# Shaping a minibinder against precorrin-2 dehydrogenase

Our target is precorrin-2 dehydrogenase from Alphaproteobacteria: MLPVMLDLKRGPVILYGDGPAAVRRYRLLVEAGATHIRVFSPAEPSPALSRTVGTVTIGAPEDTDIADAIAVFVADVPDAAVVAARARALRVLVNVEDDTRHCDFYTPSVVRRGDLVIAISTGGKSPGLARLLRQRLEGEFGPEWGERLARIGEARATWRAEGLDLATVAARTRDLVEKEGWI

Our starting binder has 70 residues: DRERWLREVIDLYRNSRDYREFRRALIAFRYGMLAYLKANGASPEERDAFYDFYDEAYDALADEDYNYYY

Backbone model:
């Protein structure tokens, strides 16, 4: 399994679903930086989904919709296997909630602190262990780490603009972290 | 009717071997009931009452670690 950061700003993302799973998936996609989420539902969408998303298309995504997307997310629909097979035939990555046989990729347990992301995966062996490790890391890396990373990023940009080489930038980063006592 | 819906969901939960089987049965129940309500001319209020029930039942019986923690 190759860990990657999928850039959801690069094109349309499809969400096909309804109910609490679809709402949770939509919020995850927004938090991950998706800027063009196209939402489909097999029937009249629930009020919870409509309030969360706004515009929902009734019916499964068509092949032209799928072919245009960088990824398809399927959440709690009766025709999940059919939509997954269509996405795969079009060479579009698909994730089906609760169905590893129809997934080309997975979402790990995640800690987010601004641009800092810590991802935990057990390869499906223990979702419970992944949750426990996430909780521990949330305790160790509090919300202040978003600002800490932003501060390091600004310093690094200044040092690079001054023409400092990679070894010097790394040493200065280490010195800043040690001086502040963050680790 | 909320009391009948609850009885059906509890039966689905009891008859399922694991959470995956239950979730698939619950999805089938959702869309079967939506089709039933539409065919019988249910009002938007009746449909929304079913959605409220479904979301409550889903959340009460959800496995919080499922499918988020690969």
């Amino acid at each position: 399994m190759l860990p990657v950061m999928l850039d959801l700003k690069r094109g349309p993302v499809i969400l096909y679903g309804d109910g609490p799973a679809a709402v949770r998936r939509y919020r995850l996609l927004v938090e991950a930086g998706a800027t063009h989420i196209r939402v489909f539902s097999p029937a009249e969408p629930s009020p919870a989904l409509s309030r969360t998303v706004g515009t929902v298309t009734i019916g499964a995504p068509e092949d032209t919709d799928i072919a245009d997307a960088i990824a398809v997310f399927v959440a709690d629909v009766p025709d999940a296997a059919v939509v997954a097979a269509r996405a795969r035939a079009l060479r579009v990555l698909v994730n089906v909630e609760d169905d590893t046989r129809h997934c080309d990729f997975y979402t790990p347990s995640v800690v987010r602190r601004g641009d800092l992301v810590i991802a935990i995966s057990t390869g499906g062996k223990s979702p419970g262990l992944a949750r426990l490790l996430r909780q521990r890391l949330e305790g160790e890396f509090g919300p202040e780490w978003g600002e800490r990373l932003a501060r390091i990023g600004e310093a690094r940009a200044t040092w690079r603009a001054e023409g400092l080489d990679l070894a010097t930038v790394a040493a200065r980063t280490r010195d800043l972290v040690e001086k502040e006592g963050w680790i | 009717d909320r009391e009948r819906w609850l009885r059906e969901v509890i039966d689905l939960y009891r008859n399922s071997r694991d959470y995956r089987e239950f979730r698939r049965a619950l999805i089938a129940f959702r869309y079967g009931m939506l089709a039933y309500l539409k065919a019988n001319g249910a009002s938007p209020e009746e449909r929304d009452a079913f959605y409220d029930f479904y979301d409550e039942a889903y959340d009460a019986l959800a496995d919080e670690d499922y499918n988020y923690y690969y």

Nothing here is measured in a lab: every structure and every effect comes from a computational prediction.

Let's look at the site. Binder helix 2 faces the target's acidic D18, D76 and E97 to D99. Helix 3 lies against target P20 and E44 to P47. The binder's tail reaches toward target S121 to G124 and the helix bearing P127 and R131.

I'll always flag target residues; the others are the binder's. Each candidate is made from the best design so far, the incumbent, and compared with it.

## The tail and the helix faces

We begin with D65K + Y70E, or in the notation we'll use, D65→K + Y70→E, which is predicted to bind worse. D65 has a salt bridge to target R131, whereas lysine finds no steady partner. E70 hydrogen-bonds to the target's S121 loop but lacks the tyrosine's packing against target M1 and Y106. Either loss could be responsible.

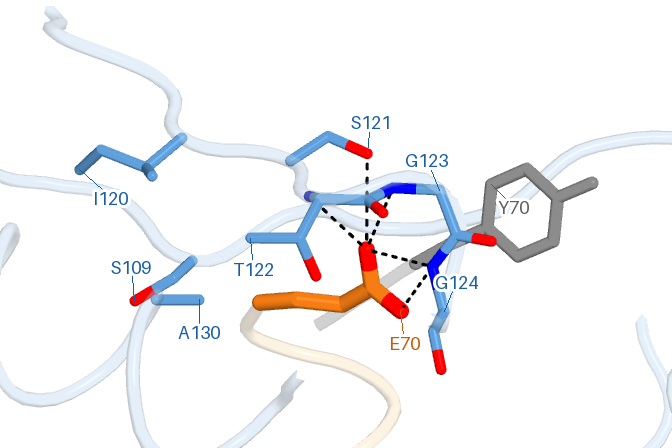
Y70→E near target S109 and S121 to G124, with the old binder laid onto the new pose, the old side chain gray, the new one orange and target residues blue. Here and below, any dashes link polar atoms that lie close in one sampled model; the text goes by what most predictions agree on, which may be fewer bonds.

I27→V + D59→L is predicted to bind better and becomes the incumbent. Valine stays against target D76 and V77 while leaving P78. Leucine settles onto target P20, which the aspartate only grazes. Covering a proline ring with a nonpolar side chain is a plausible gain, though we can't separate the substitutions.

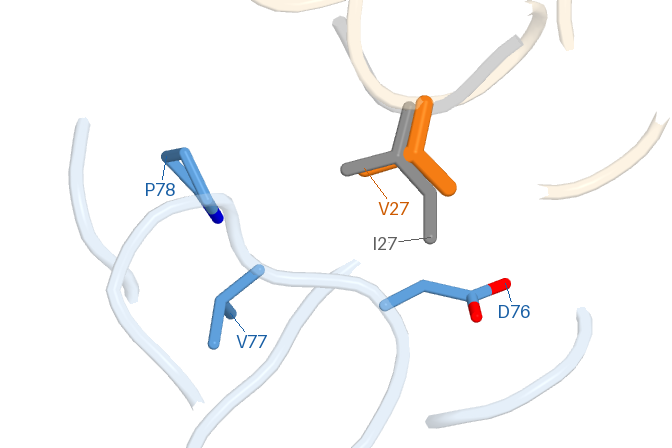
I27→V beside target D76, V77 and P78.

N67→F + Y68→P is predicted to be neutral, so the incumbent stays. F67 reaches target R131, where asparagine has no stable contact, and P68 keeps target R24 while adding E97. New contacts need not mean a better interface.

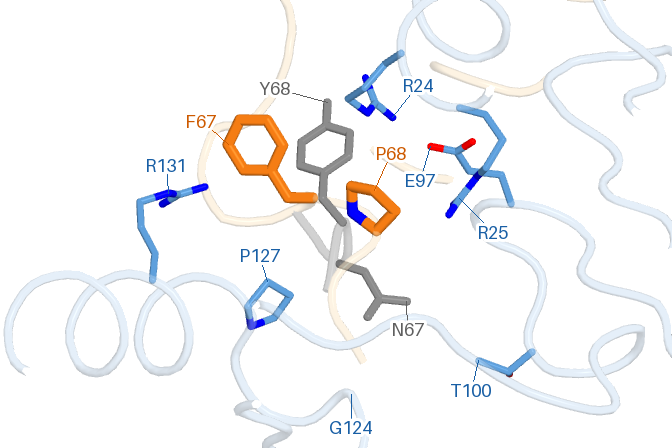
N67→F + Y68→P near target R24, E97 and R131.

For Y51→F + Y69→D, predicted binding is about the same, and we set it aside. Without its hydroxyl, residue 51 loses a hydrogen bond to the backbone of target E44. Residue 69 trades packing on target P108 and S109 for hydrogen bonds to the target's S121 loop. Gains and losses may cancel.

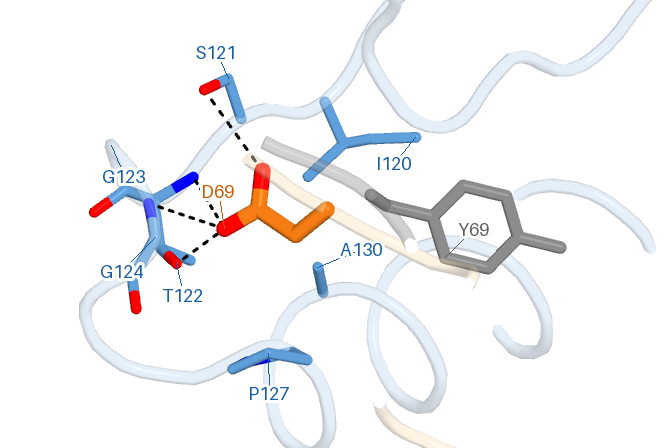
Y69→D among target S121, T122, G124 and P127.

R30→Y + D48→V is predicted to be deleterious. The salt bridge to target D18 becomes a hydrogen bond, and residue 48 comes away from target P47. I suspect the lost charge pairing, but neighbouring R47 and Y51 also lose contacts with target E44.

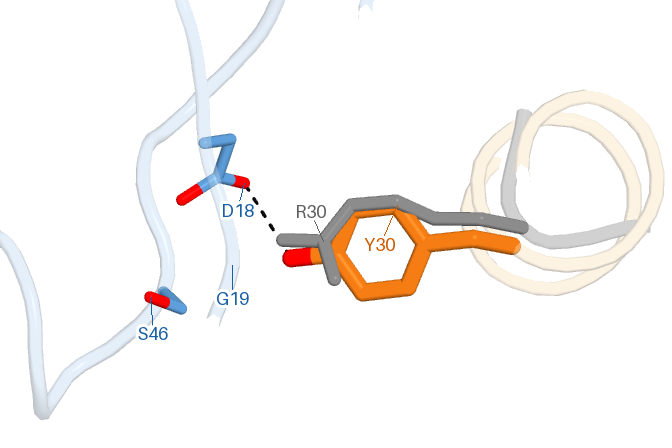
R30→Y beside target D18, G19 and S46.

With Y51→F + D65→S + N67→F + Y69→D, the design is predicted to bind better, and all four carry forward. This time D69 forms a salt bridge with target R24 and rests against target T107 and P108. F51 keeps target S46 and P47, S65 gives up the bridge to target R131, and F67 has no settled partner. Three of these substitutions have already appeared in neutral candidates, so the serine or the combination may make the difference.

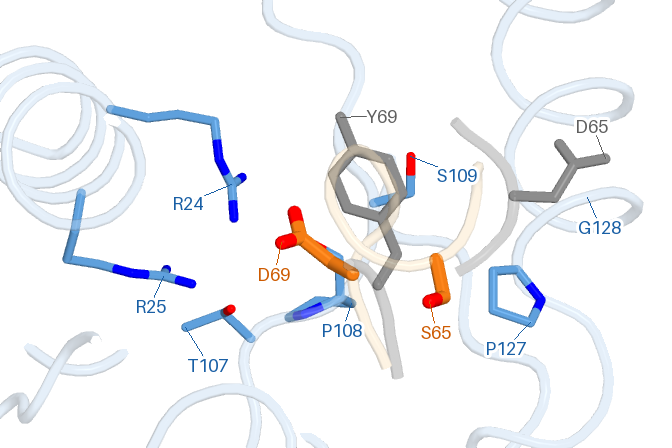
D65→S + Y69→D near target R24, T107, P108 and P127.

## The charged patches and their surroundings

R20→K + D69→N is predicted to bind worse. Lysine still touches target D98, but without arginine's salt bridge and backbone hydrogen bond. Uncharged asparagine loses the bridge to target R24. Both substitutions look conservative, yet each removes a charge pair.

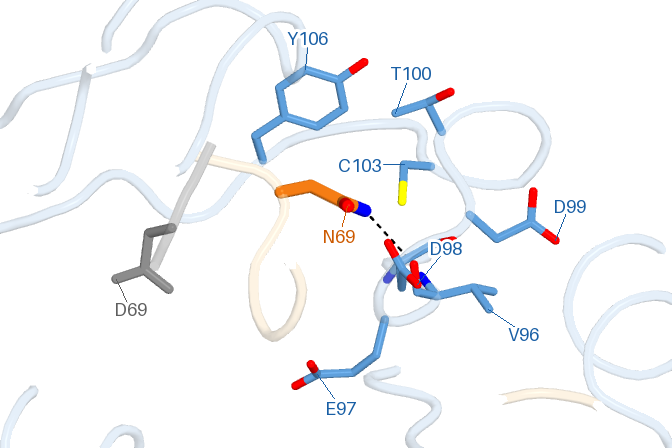
D69→N near target E97, D98 and Y106, with the old binder laid onto the new pose.

K38→R + A49→D leaves predicted binding essentially unchanged and isn't kept. That fits, since neither position steadily touches the target before or after.

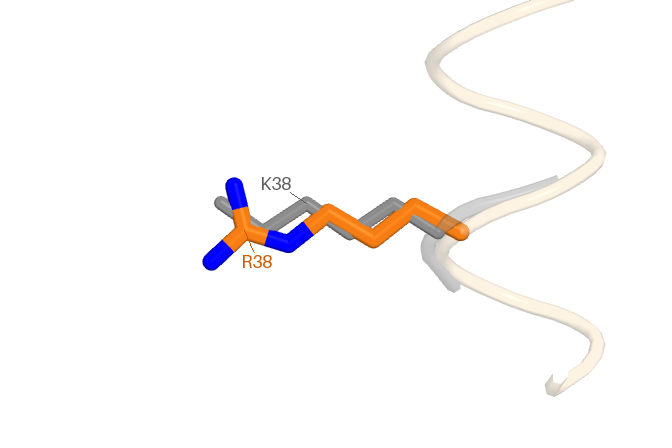
K38→R, with no target residue close enough to draw.

Next comes F51→T + Y66→A, predicted to be neutral, so the incumbent stands. Threonine keeps target S46 but loses P47, and alanine gives up target P20 and A21. Either these rings are dispensable here, or shifts elsewhere compensate, such as R20 moving its salt bridge from target D98 to D99.

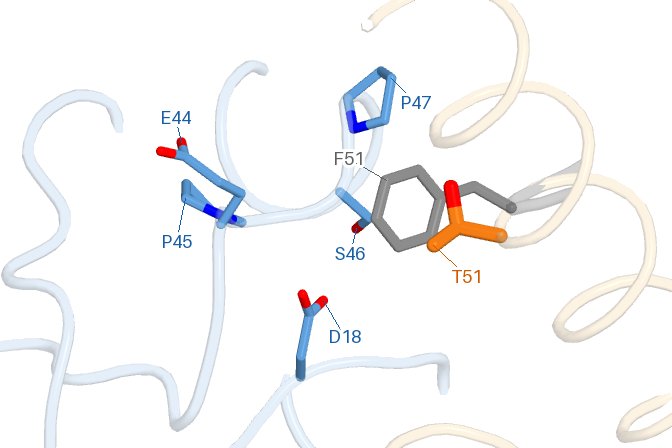
F51→T beside target E44 to P47.

Y58→E + Y66→F is predicted to bind far worse. Y58 lies against target P20 and hydrogen-bonds to target D76. Glutamate gains a bridge to target R24 but puts negative charge beside that aspartate, so repulsion may contribute. Meanwhile, residue 66 moves from target P20 and A21 to P127, and R20 and R23 each lose a salt bridge.

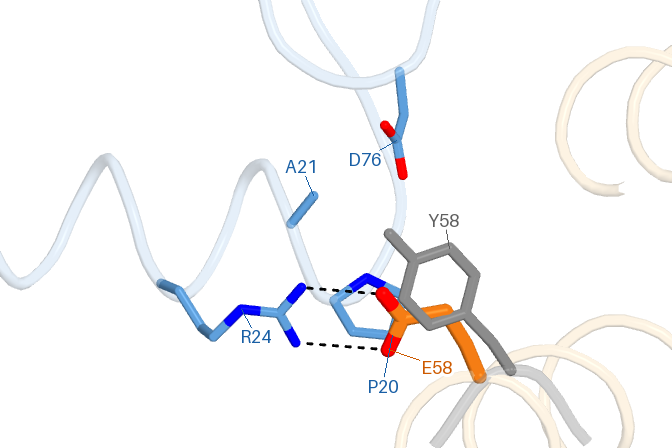
Y58→E among target P20, A21, R24 and D76.

The prediction for R30→S + R47→E + Y68→P + Y70→H is strongly deleterious. This candidate can't be placed reliably, so we can only reason from the incumbent. There, the arginines pair with target D18 and E44, Y68 hydrogen-bonds to target R131, and Y70 sits against target M1 and Y106. All of that is put at risk together.

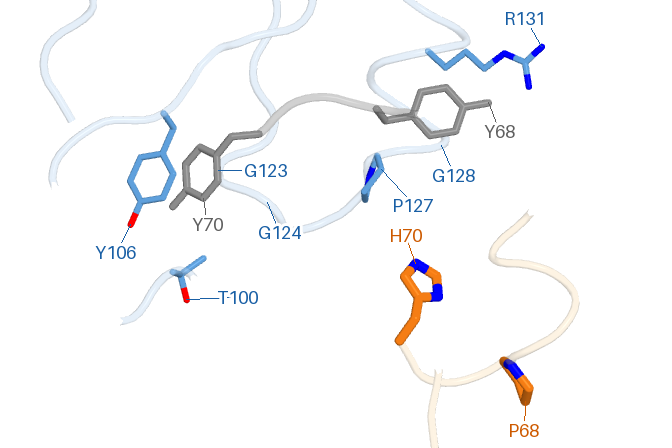
Y68→P + Y70→H near target Y106, G123 and R131, with the variant laid onto the earlier design's pose.

R24→M + Y58→Q is predicted to bind worse. Methionine can't replace the salt bridge from binder R24 to target D99. Glutamine keeps the contact with target P20 and the hydrogen bond to target D76, but not the ring's packing against that acid. Salt bridges to target D98 and E97 go too, suggesting a looser hold on the acidic loop.

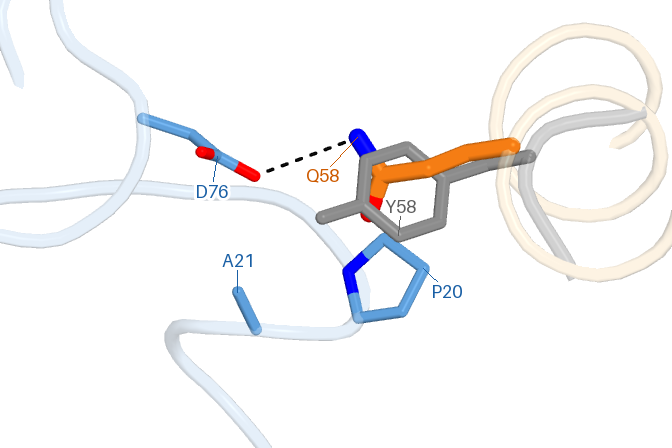
Y58→Q beside target P20, A21 and D76.

For V27→N + D48→R + F51→Y + E64→S, predicted binding is far worse. Polar asparagine loses valine's contact with target V77, while positions 48 and 64 hardly engage the target either way. Y51 regains its hydrogen bond to target E44, but binder R24 and Y58 lose their bonds to target D99 and D76. We can't single out a cause.

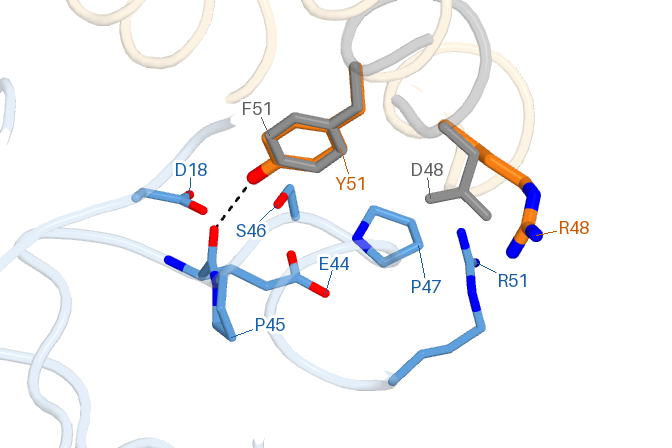
D48→R + F51→Y near target E44 to P47 and R51.

## The tail's aromatic residues and the helices

D48→V + Y68→W is predicted to be beneficial, giving us a new incumbent. Residue 48 only brushes target P47, before and after. Residue 68 leaves target P127 and R131, hydrogen-bonds to target N95, and nestles against target E97 to T100, C103 and Y106. The broad indole ring is the likelier contributor, although it isn't tested alone.

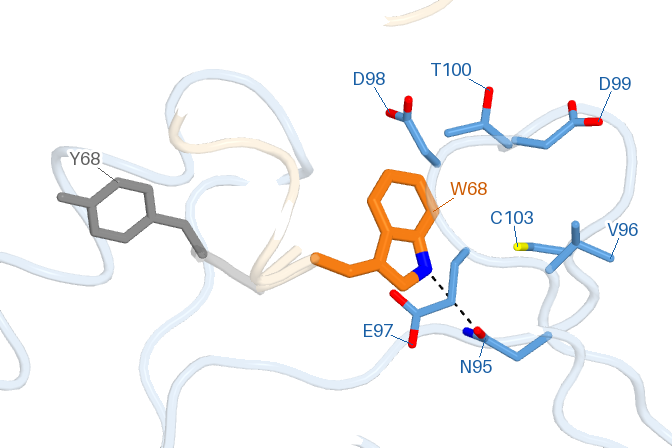
Y68→W against target N95 to T100 and C103, with the old binder laid onto the new pose.

D55→L + Y70→L is predicted to bind far worse. Residue 55 still touches target P20, but L70 merely skims target T107. The ring's packing is gone, along with backbone hydrogen bonds to target T107 and the S121 loop. Tyrosine may help seat the chain's end, though Y58 also loses target D76 here.

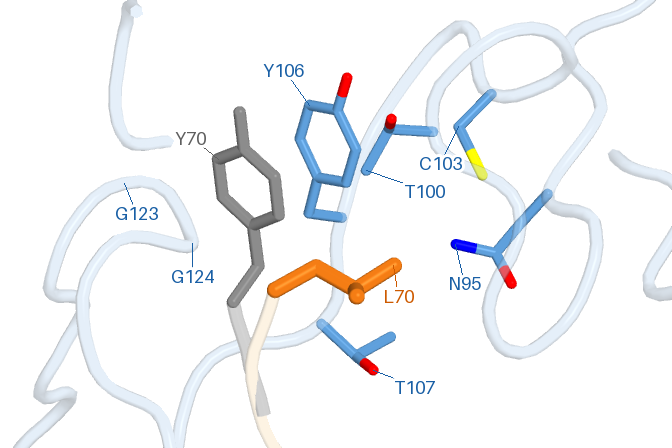
Y70→L near target Y106, T107, G123 and G124.

With F51→Y + F67→D, we get a large predicted loss of binding. Y51 again bonds to the backbone of target E44. In this incumbent, F67 lies against target R24 and R131, with a backbone hydrogen bond to the former. Aspartate keeps target R131 but loses target R24. An aromatic ring may suit these arginines better than an acid does, but the tyrosine could share the blame.

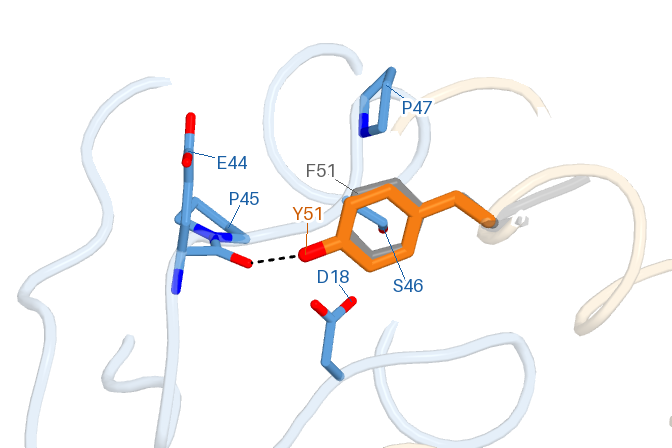
F51→Y beside target D18 and E44 to P47.

R30→Q + Y31→M + F51→Y + Y58→L is predicted to be strongly deleterious. No trustworthy pose emerges, so the new contacts are unknown. The substitutions remove the charge facing target D18, the ring on target P42, A43 and P78, and the ring spanning target P20 and D76.

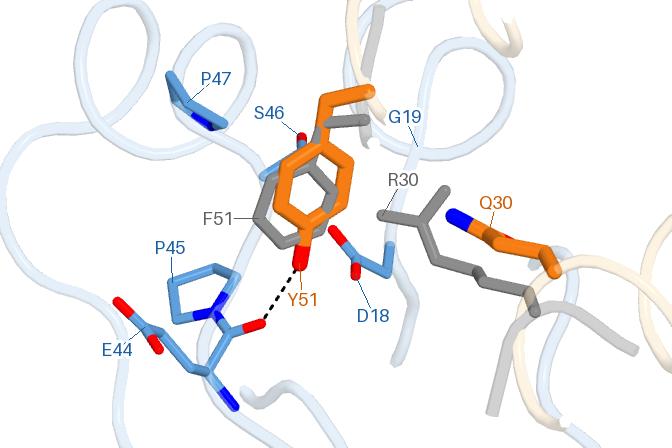
R30→Q + F51→Y near target D18, G19 and E44 to P47.

R23→I + F67→N is predicted to bind worse. Isoleucine can't make arginine's salt bridges to target D76 and E97. Asparagine hydrogen-bonds to target D98 but leaves target R24 and R131, and that new bond apparently doesn't offset the losses.

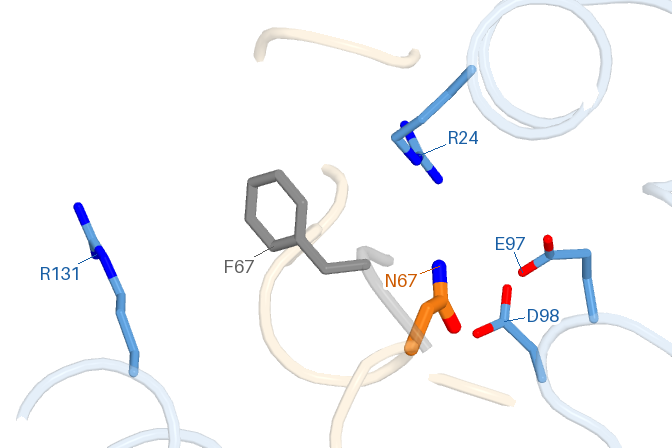
F67→N among target R24, E97, D98 and R131.

## The whole interface

The best design carries I27→V + D48→V + Y51→F + D59→L + D65→S + N67→F + Y68→W + Y69→D. It is predicted to bind far better than the start, with a confidently modelled interface.

Here is its sequence: DRERWLREVIDLYRNSRDYREFRRALVAFRYGMLAYLKANGASPEERVAFFDFYDEAYLALADESYFWDY

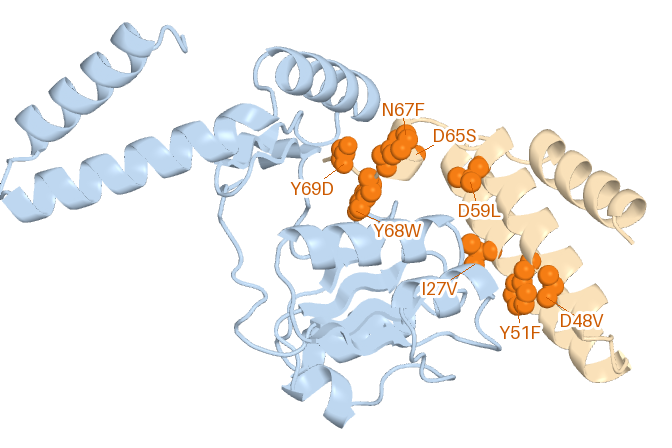
The final complex, with the target pale blue, the binder pale orange and side chains that differ from the start as orange spheres.

So what does this target want? The substitutions come in groups, so advice about any one position is an inference.

Along the helices, the predictions favor arginines facing the target's acids: binder 20 with target D98, 23 with target D76 and E97, 24 with target D99, 30 with target D18, and 47 with target E44. Between them they favor packing, with V27 against target V77, Y31 against target P42 and P78, and Y58 and L59 over target P20. Y58 also offers a hydrogen bond to target D76.

In the tail, they favor aromatic rings around an acid: F67 against the target's arginines, W68 along target N95 to T100, D69 paired with target R24, and Y70 against target M1 and Y106, its backbone bonded to the target's S121 loop.

Binder positions 38, 48, 49 and 66 look more forgiving. Position 51 accepts phenylalanine or threonine, while every candidate restoring tyrosine there is predicted to bind far worse, always alongside other changes. The predictions argue against removing the interface arginines, placing an acid beside target D76, neutralizing D69, or giving up the rings at 58, 67 and 70, even for a new polar contact.